Editing a minibinder against a polyketide cyclase/dehydrase

The target was a polyketide cyclase/dehydrase, with this sequence: MKTIATAQITSDVPAQAFFERWADMATWPEWNTDTEWVRLDGPFRTGATGQLKPKGGPVTRFVVSSLVPGREFTDVSLLLGARLTFQHLVSVDDAGATTVTVRVTLGGPLAFFWNAVLGKGIAQGIDADLARLEAAARAAGVAV

The starting minibinder was: GLSKRERAERRLRTYAGRERDIVRVVREMLRSGHPDREILGAQAEWLARKLVEMVRETLESLQ

Computed backbone of the complex, before any changes:
């Protein structure tokens, strides 16, 4: 397993608002610019499966490998000869500020090839995607 | 640092010999009857096109 990207932000947006954006997977294209669509095969829970279509790439299957409501979830994408893992964490510090962390790892016998074609794009885009997630979480959390 | 030719040669060496890894993974997928072989097959096709593109770009950088 090799870490190919990490990102972290601190925000005054409540942690639950971030988690709700992650849980609403069909809306990911609204803030994740590399995603064309996401389809979850049922409720958002540990063991749930789905498909994700990246822009310019083939469909992948994924599984939600772990999920702690309001705090974290991990999805693992099936690639030919590789696994692409996204770990998502949200927490609140002593001052009440939300910290959001995303870590991306790649493993498997063909991870070298997938890193060569995907790794730079993921690493270059991850900070901007996290900023867009914050904006989406802020917008959704502002009820009129 | 490295000249255009030197960078291109390093890139080509990085991929040289690794095509056997792809063949090995595809053969195992076919032998096992992998339940996701249709999705993985499309990925294999996409990855192969990307490798061809990278080689072409590398050769063009030497012009």
């Amino acid at each position: 397993m090799k870490t190919i990207a990490t990102a972290q932000i601190t925000s005054d947006v409540p942690a639950q608002a971030f988690f709700e954006r992650w849980a609403d997977m069909a809306t990911w294209p609204e803030w994740n610019t590399d995603t064309e669509w996401v389809r979850l095969d049922g409720p958002f829970r540990t063991g749930a499966t789905g498909q994700l279509k990246p822009k310019g790439g083939p469909v992948t299957r994924f599984v939600v490998s772990s999920l702690v409501p309001g705090r974290e979830f991990t999805d693992v994408s099936l690639l030919l000869g590789a696994r692409l893992t996204f770990q998502h964490l949200v927490s609140v510090d002593d001052a009440g500020a939300t910290t959001v962390t995303v870590r991306v790892t790649l493993g498997g016998p063909l991870a070298f090839f997938w890193n060569a074609v995907l790794g730079k794009g993921i690493a270059q885009g991850i900070d901007a995607d996290l900023a867009r997630l914050e904006a989406a979480a802020r917008a959704a959390g502002v009820a009129v | 640092g490295l000249s255009k030719r030197e960078r291109a040669e390093r890139r080509l060496r990085t991929y040289a010999g690794r095509e056997r890894d792809i063949v090995r993974v595809v053969r195992e997928m076919l032998r096992s009857g992998h339940p996701d072989r249709e999705i993985l097959g499309a990925q294999a096709e996409w990855l192969a096109r990307k490798l061809v593109e990278m080689v072409r770009e590398t050769l063009e950088s030497l012009q």

All structures and binding effects here were computed, and none has been tested by experiment.

Round 1 made L40E+A42S in the binder's second helix, where L40 lay against target L78 and L80, and A42 only grazed target P58. The variant was predicted to bind less strongly than the starting design, which remained the current lead. It could not be placed reliably on the target. A charged glutamate probably suited those oily leucines poorly, though neither edit was tried alone.

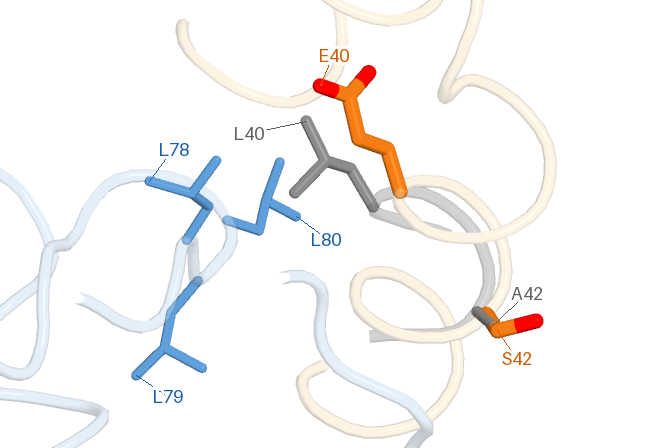
L40E+A42S, with old side chains in gray, new ones in orange, and target L78, L79 and L80 in blue. Here and below, any dashes link polar atoms that lie close in one sampled model; the text goes by what most predictions agree on, which may be fewer bonds.

Round 2 tried W46F in the second helix. The tryptophan hydrogen-bonded to the backbone of target G56 and touched target G57, P58, W114, V117 and L118. With this edit, predicted engagement was enhanced, and the variant became the current lead. Phenylalanine gave up G56 and L118 but kept the rest. Elsewhere, binder M54 reached target F113, while binder Y15 lost target F112, F113 and A116. These changes, mostly losses, did not explain the gain.

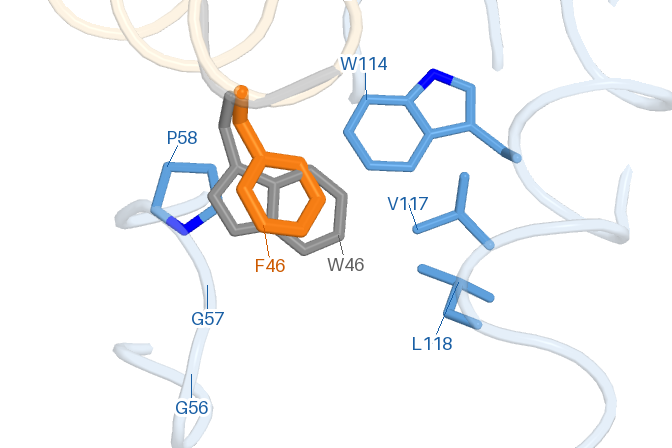
W46F with target G56, G57, P58, W114, V117 and L118.

Round 3 made I22L in the first helix, where isoleucine touched target L110 and F113. This edit greatly strengthened predicted binding and joined W46F in the current lead. Leucine retained only F113, and binder M54 lost its contact with that same target residue. Moving the side chain's branch away from the backbone may have eased the fit or favored the helix, but the contacts alone offered no explanation.

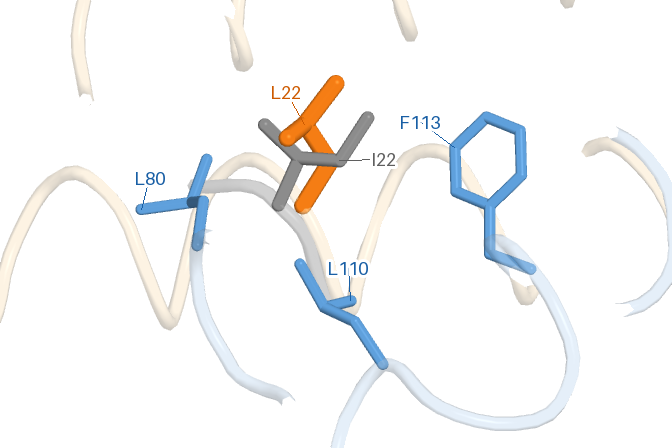
I22L with target L80, L110 and F113.

Round 4 tried Q43M in the second helix. The glutamine sat against target P58, L79 and W114 and hydrogen-bonded to the backbone of target V59 and L80. The variant was predicted to be a far weaker binder than the current lead and was dropped. No dependable bound arrangement emerged. Methionine is similar in size but has no amide, so the likely cost was leaving those backbone groups without a partner.

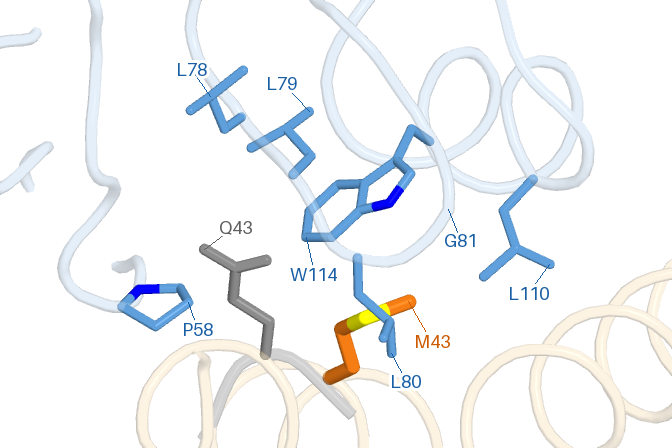
Q43M laid onto the earlier design's pose, with target P58, L79, L80 and W114.

Round 5 made R18D, reversing the charge of a first-helix residue that touched target F113. Following this edit, the binder was expected to bind about as strongly as before, and the current lead stood. Aspartate still touched F113, as binder M54 now did too. The sign of the charge at binder position 18 apparently mattered little.

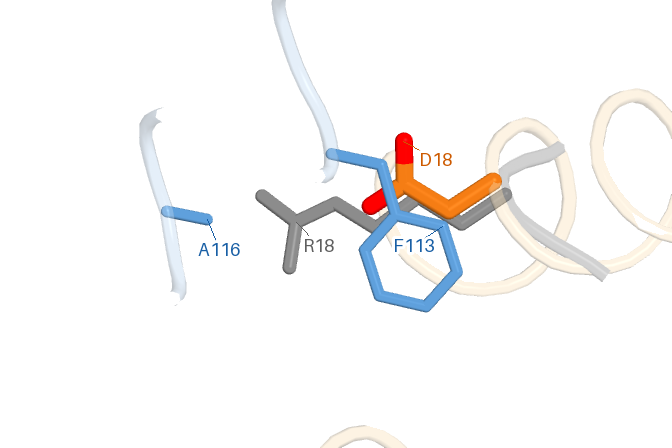
R18D with target F113 and A116.

Round 6 tried L22F, replacing the first-helix leucine that rested on target F113. Introducing it sharply decreased predicted affinity, so leucine stayed. The new ring lost F113 and merely brushed target L80 and L110, although binder M54 gained target F113. Isoleucine, leucine and phenylalanine are all hydrophobic, so their differing results suggested that shape mattered here, with the rigid ring fitting poorly.

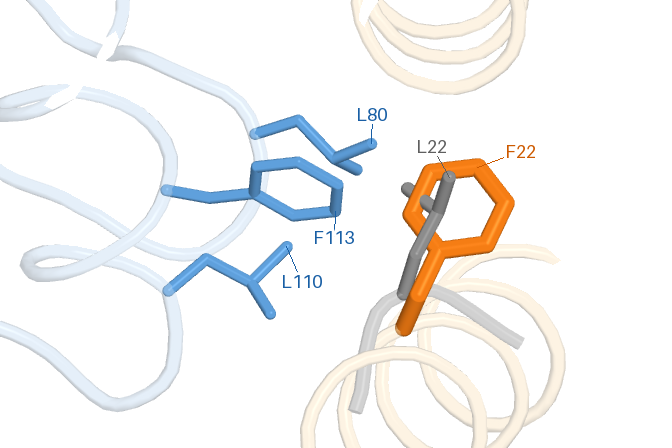
L22F with target L80, L110 and F113.

Round 7 made F46N in the second helix, where phenylalanine touched target G57, P58, W114 and V117. The variant was computed to bind far less strongly than the current lead and was set aside. Asparagine lost W114 and only skimmed the others. Binder Y15 gained target F112, and binder L22 and L47 gained target L110, without making up the difference. A small polar side chain probably could not cover the surface that an aromatic ring had buried.

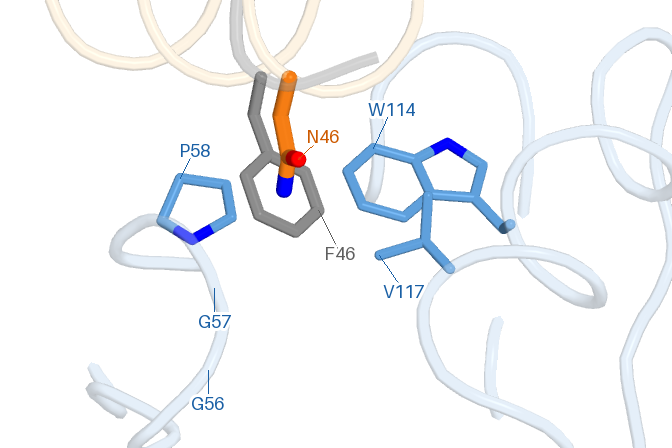
F46N with target G56, G57, P58, W114 and V117.

Round 8 tried L47V at the neighboring leucine, which lay against target F113 and W114. With valine there, predicted engagement was severely impaired, and the edit was dropped. Valine still touched both rings, but binder L22 lost target F113 and binder F46 lost target W114. Binder Y15, L22 and V25 picked up target F112, L110 and G81, respectively. The shorter side chain may have kept its partners only by shifting the surrounding interface.

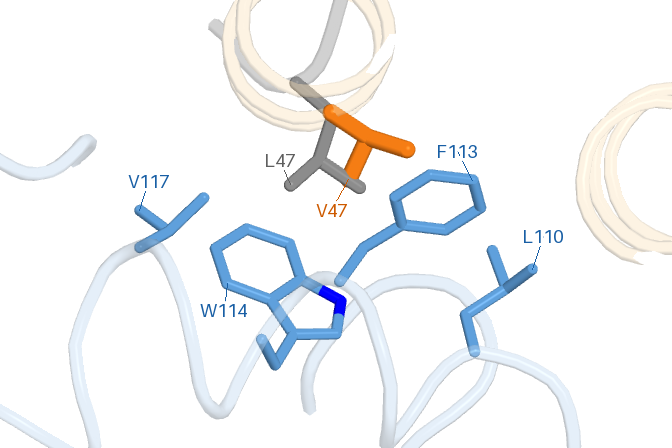
L47V with target L110, F113, W114 and V117.

Round 9 made R24K in the first helix, where arginine had only a glancing contact with target P109. This edit left predicted binding about as it was, and the current lead was kept. Lysine made no lasting contact with the target. The swap preserved the charge at the edge of the interface, where there was probably little to gain or lose.

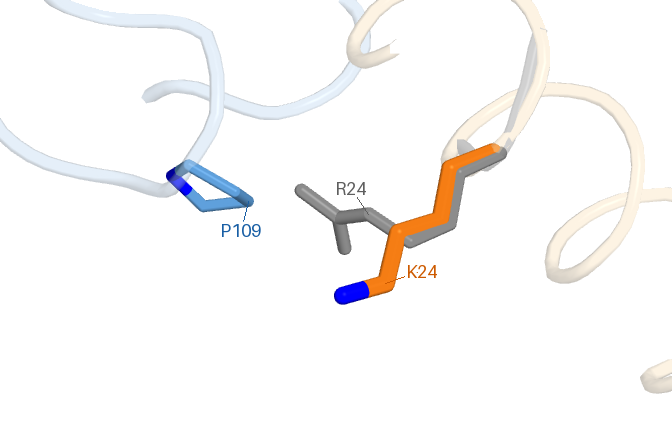
R24K with target P109.

Round 10 combined R18E+L47T, one edit in each helix. Both old residues touched target F113, and L47 also touched target W114. The variant was modelled as a much weaker binder than the current lead and was not kept. The new residues retained those partners, but binder L22, V25 and Q43 lost target F113, P109 and W114, respectively, while the first helix gained contacts with target L80 and G81. Threonine, shaped like valine but more polar, seemed the likelier cause given rounds 5 and 8, although it was not isolated.

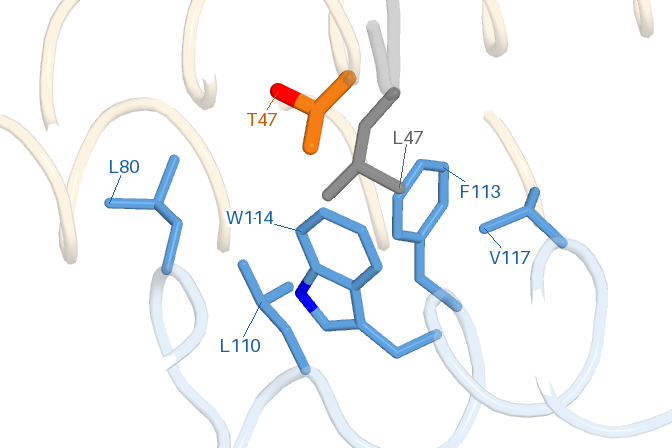
L47T with target L80, L110, F113, W114 and V117.

Round 11 tried L47Y, again replacing the leucine against target F113 and W114. Following this edit, the binder was predicted to bind far more weakly, and the current lead stood. Tyrosine touched target L110 and F113 but lost W114. Binder R18 and L22 also came away from target F113, and binder V25 from target P109, while new contacts formed, including binder D21 with target L110. The bulky ring likely pushed its neighbors out of position.

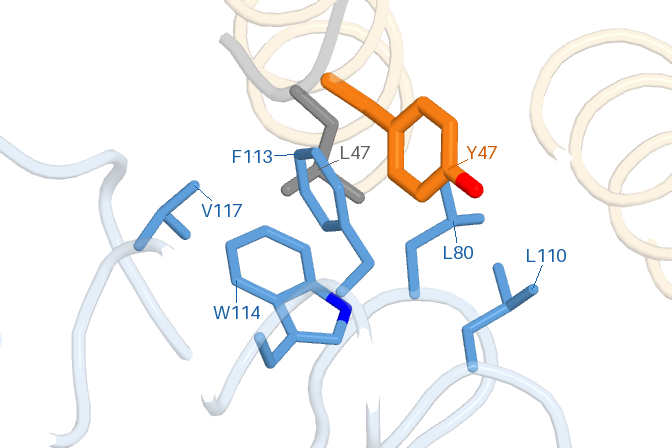
L47Y with target L80, L110, F113, W114 and V117.

Round 12 made L47G, removing the side chain that met target F113 and W114. Introducing glycine greatly decreased computed affinity, so leucine stayed. Glycine hardly reached either ring, binder V25 lost target P109, and binder F46 lost target V117. It probably left a gap and may have loosened the helix. Together, the smaller and larger replacements suggested a space closely matched to leucine.

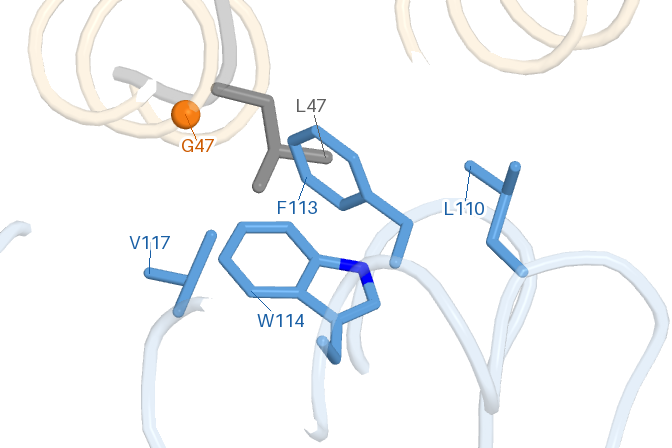
L47G with target L110, F113, W114 and V117.

Round 13 made R18Y+L30I in the first helix. R18 touched target F113, while L30 had no persistent target contact. The variant was predicted to bind more strongly than the current lead and replaced it, carrying both edits forward. Tyrosine spread across target F112, F113 and A116, whereas I30 stayed off the interface. An aromatic ring on this nonpolar patch was a plausible source of the gain, but a contribution from L30I could not be excluded.

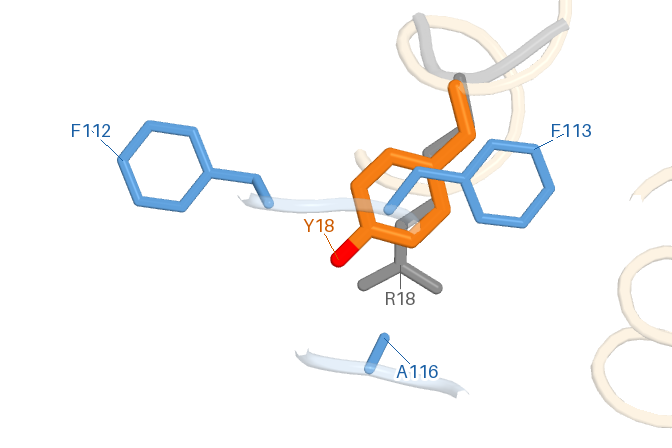
R18Y with target F112, F113 and A116.

Round 14 tried Y18F, removing the hydroxyl from the ring that touched target F112, F113 and A116. With this edit, predicted engagement was roughly preserved, and the current lead kept tyrosine. Phenylalanine touched the same residues, suggesting that the ring supplied the contact and the hydroxyl added little.

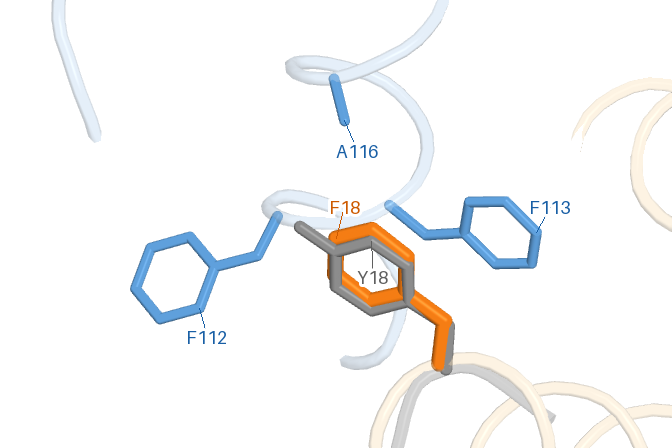
Y18F with target F112, F113 and A116.

Round 15 made F46W, restoring the starting residue where phenylalanine touched target G57, P58, W114 and V117. This edit left predicted binding essentially as it was, so phenylalanine stayed. Tryptophan regained target L118 and the hydrogen bond to the backbone of target G56, and binder M54 moved from target A116 to F113. Phenylalanine's advantage in round 2 did not reappear, perhaps because the intervening edits had changed how the helices sat.

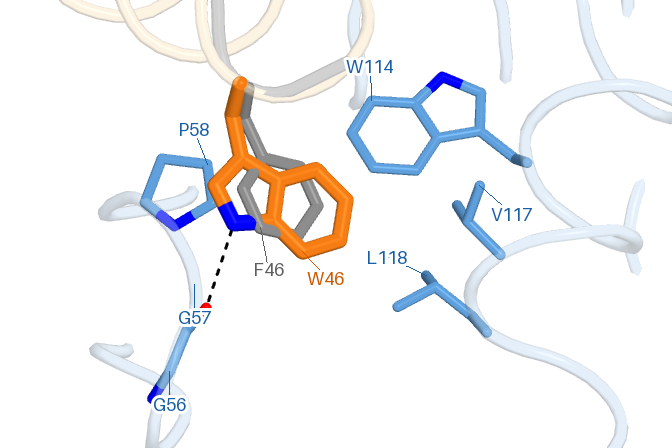
F46W with target G56, G57, P58, W114, V117 and L118.

Round 16 tried Q43L at the second-helix glutamine, which touched target P58, L79 and W114 and hydrogen-bonded to the backbone of target V59 and L80. The variant was predicted to be a far weaker binder than the current lead and was discarded. Its placement on the target was uncertain. Like methionine, leucine lacks the amide, which supported the inference that hydrophobic bulk could not replace those hydrogen bonds.

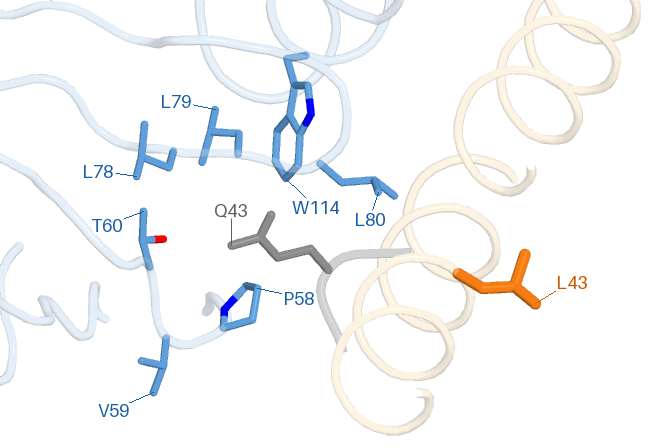
Q43L laid onto the earlier design's pose, with target P58, V59, L79, L80 and W114.

The best design overall came from round 13 and carried R18Y+I22L+L30I+W46F. It was predicted to bind far more strongly than the starting design, with a confidently modelled interface.

Its sequence was: GLSKRERAERRLRTYAGYERDLVRVVREMIRSGHPDREILGAQAEFLARKLVEMVRETLESLQ

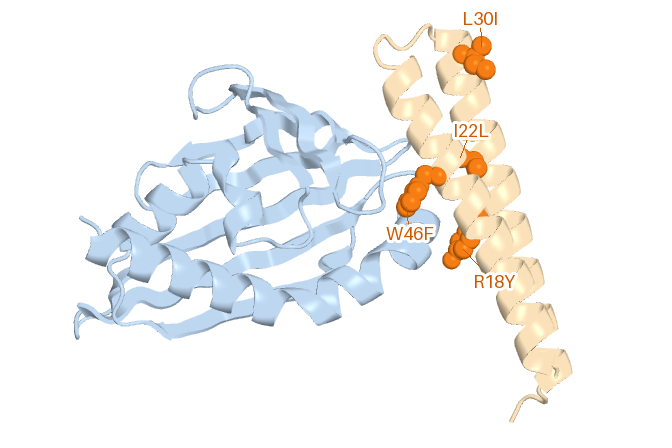
The whole final complex, with the target in pale blue, the binder in pale orange, and side chains that differ from the start as orange spheres.

Against this target, the predictions favored closely fitted hydrophobic side chains around the helical target residues F112, F113, W114, A116 and V117. On the binder, that meant leucine at 22 and 47 and an aromatic ring at 46, where phenylalanine and tryptophan were comparable in the final setting. Tyrosine or phenylalanine at 18 also appeared useful, though both were seen only alongside I30. The favored polar anchor was binder Q43, hydrogen-bonded to the loop backbone at target V59 and L80. Binder V25 and L40 also covered target L80, and binder D36 formed a salt bridge with target R61, but their individual contributions were not tested.

The predictions argued against trading the binder's amide at 43 for a hydrophobic side chain, putting a small polar residue at 46, placing phenylalanine at 22, or shrinking or enlarging the leucine at 47. Less certainly, they disfavored a negative charge at 40. Overall, they favored matching each side chain's shape and chemistry to its site over simply adding contacts.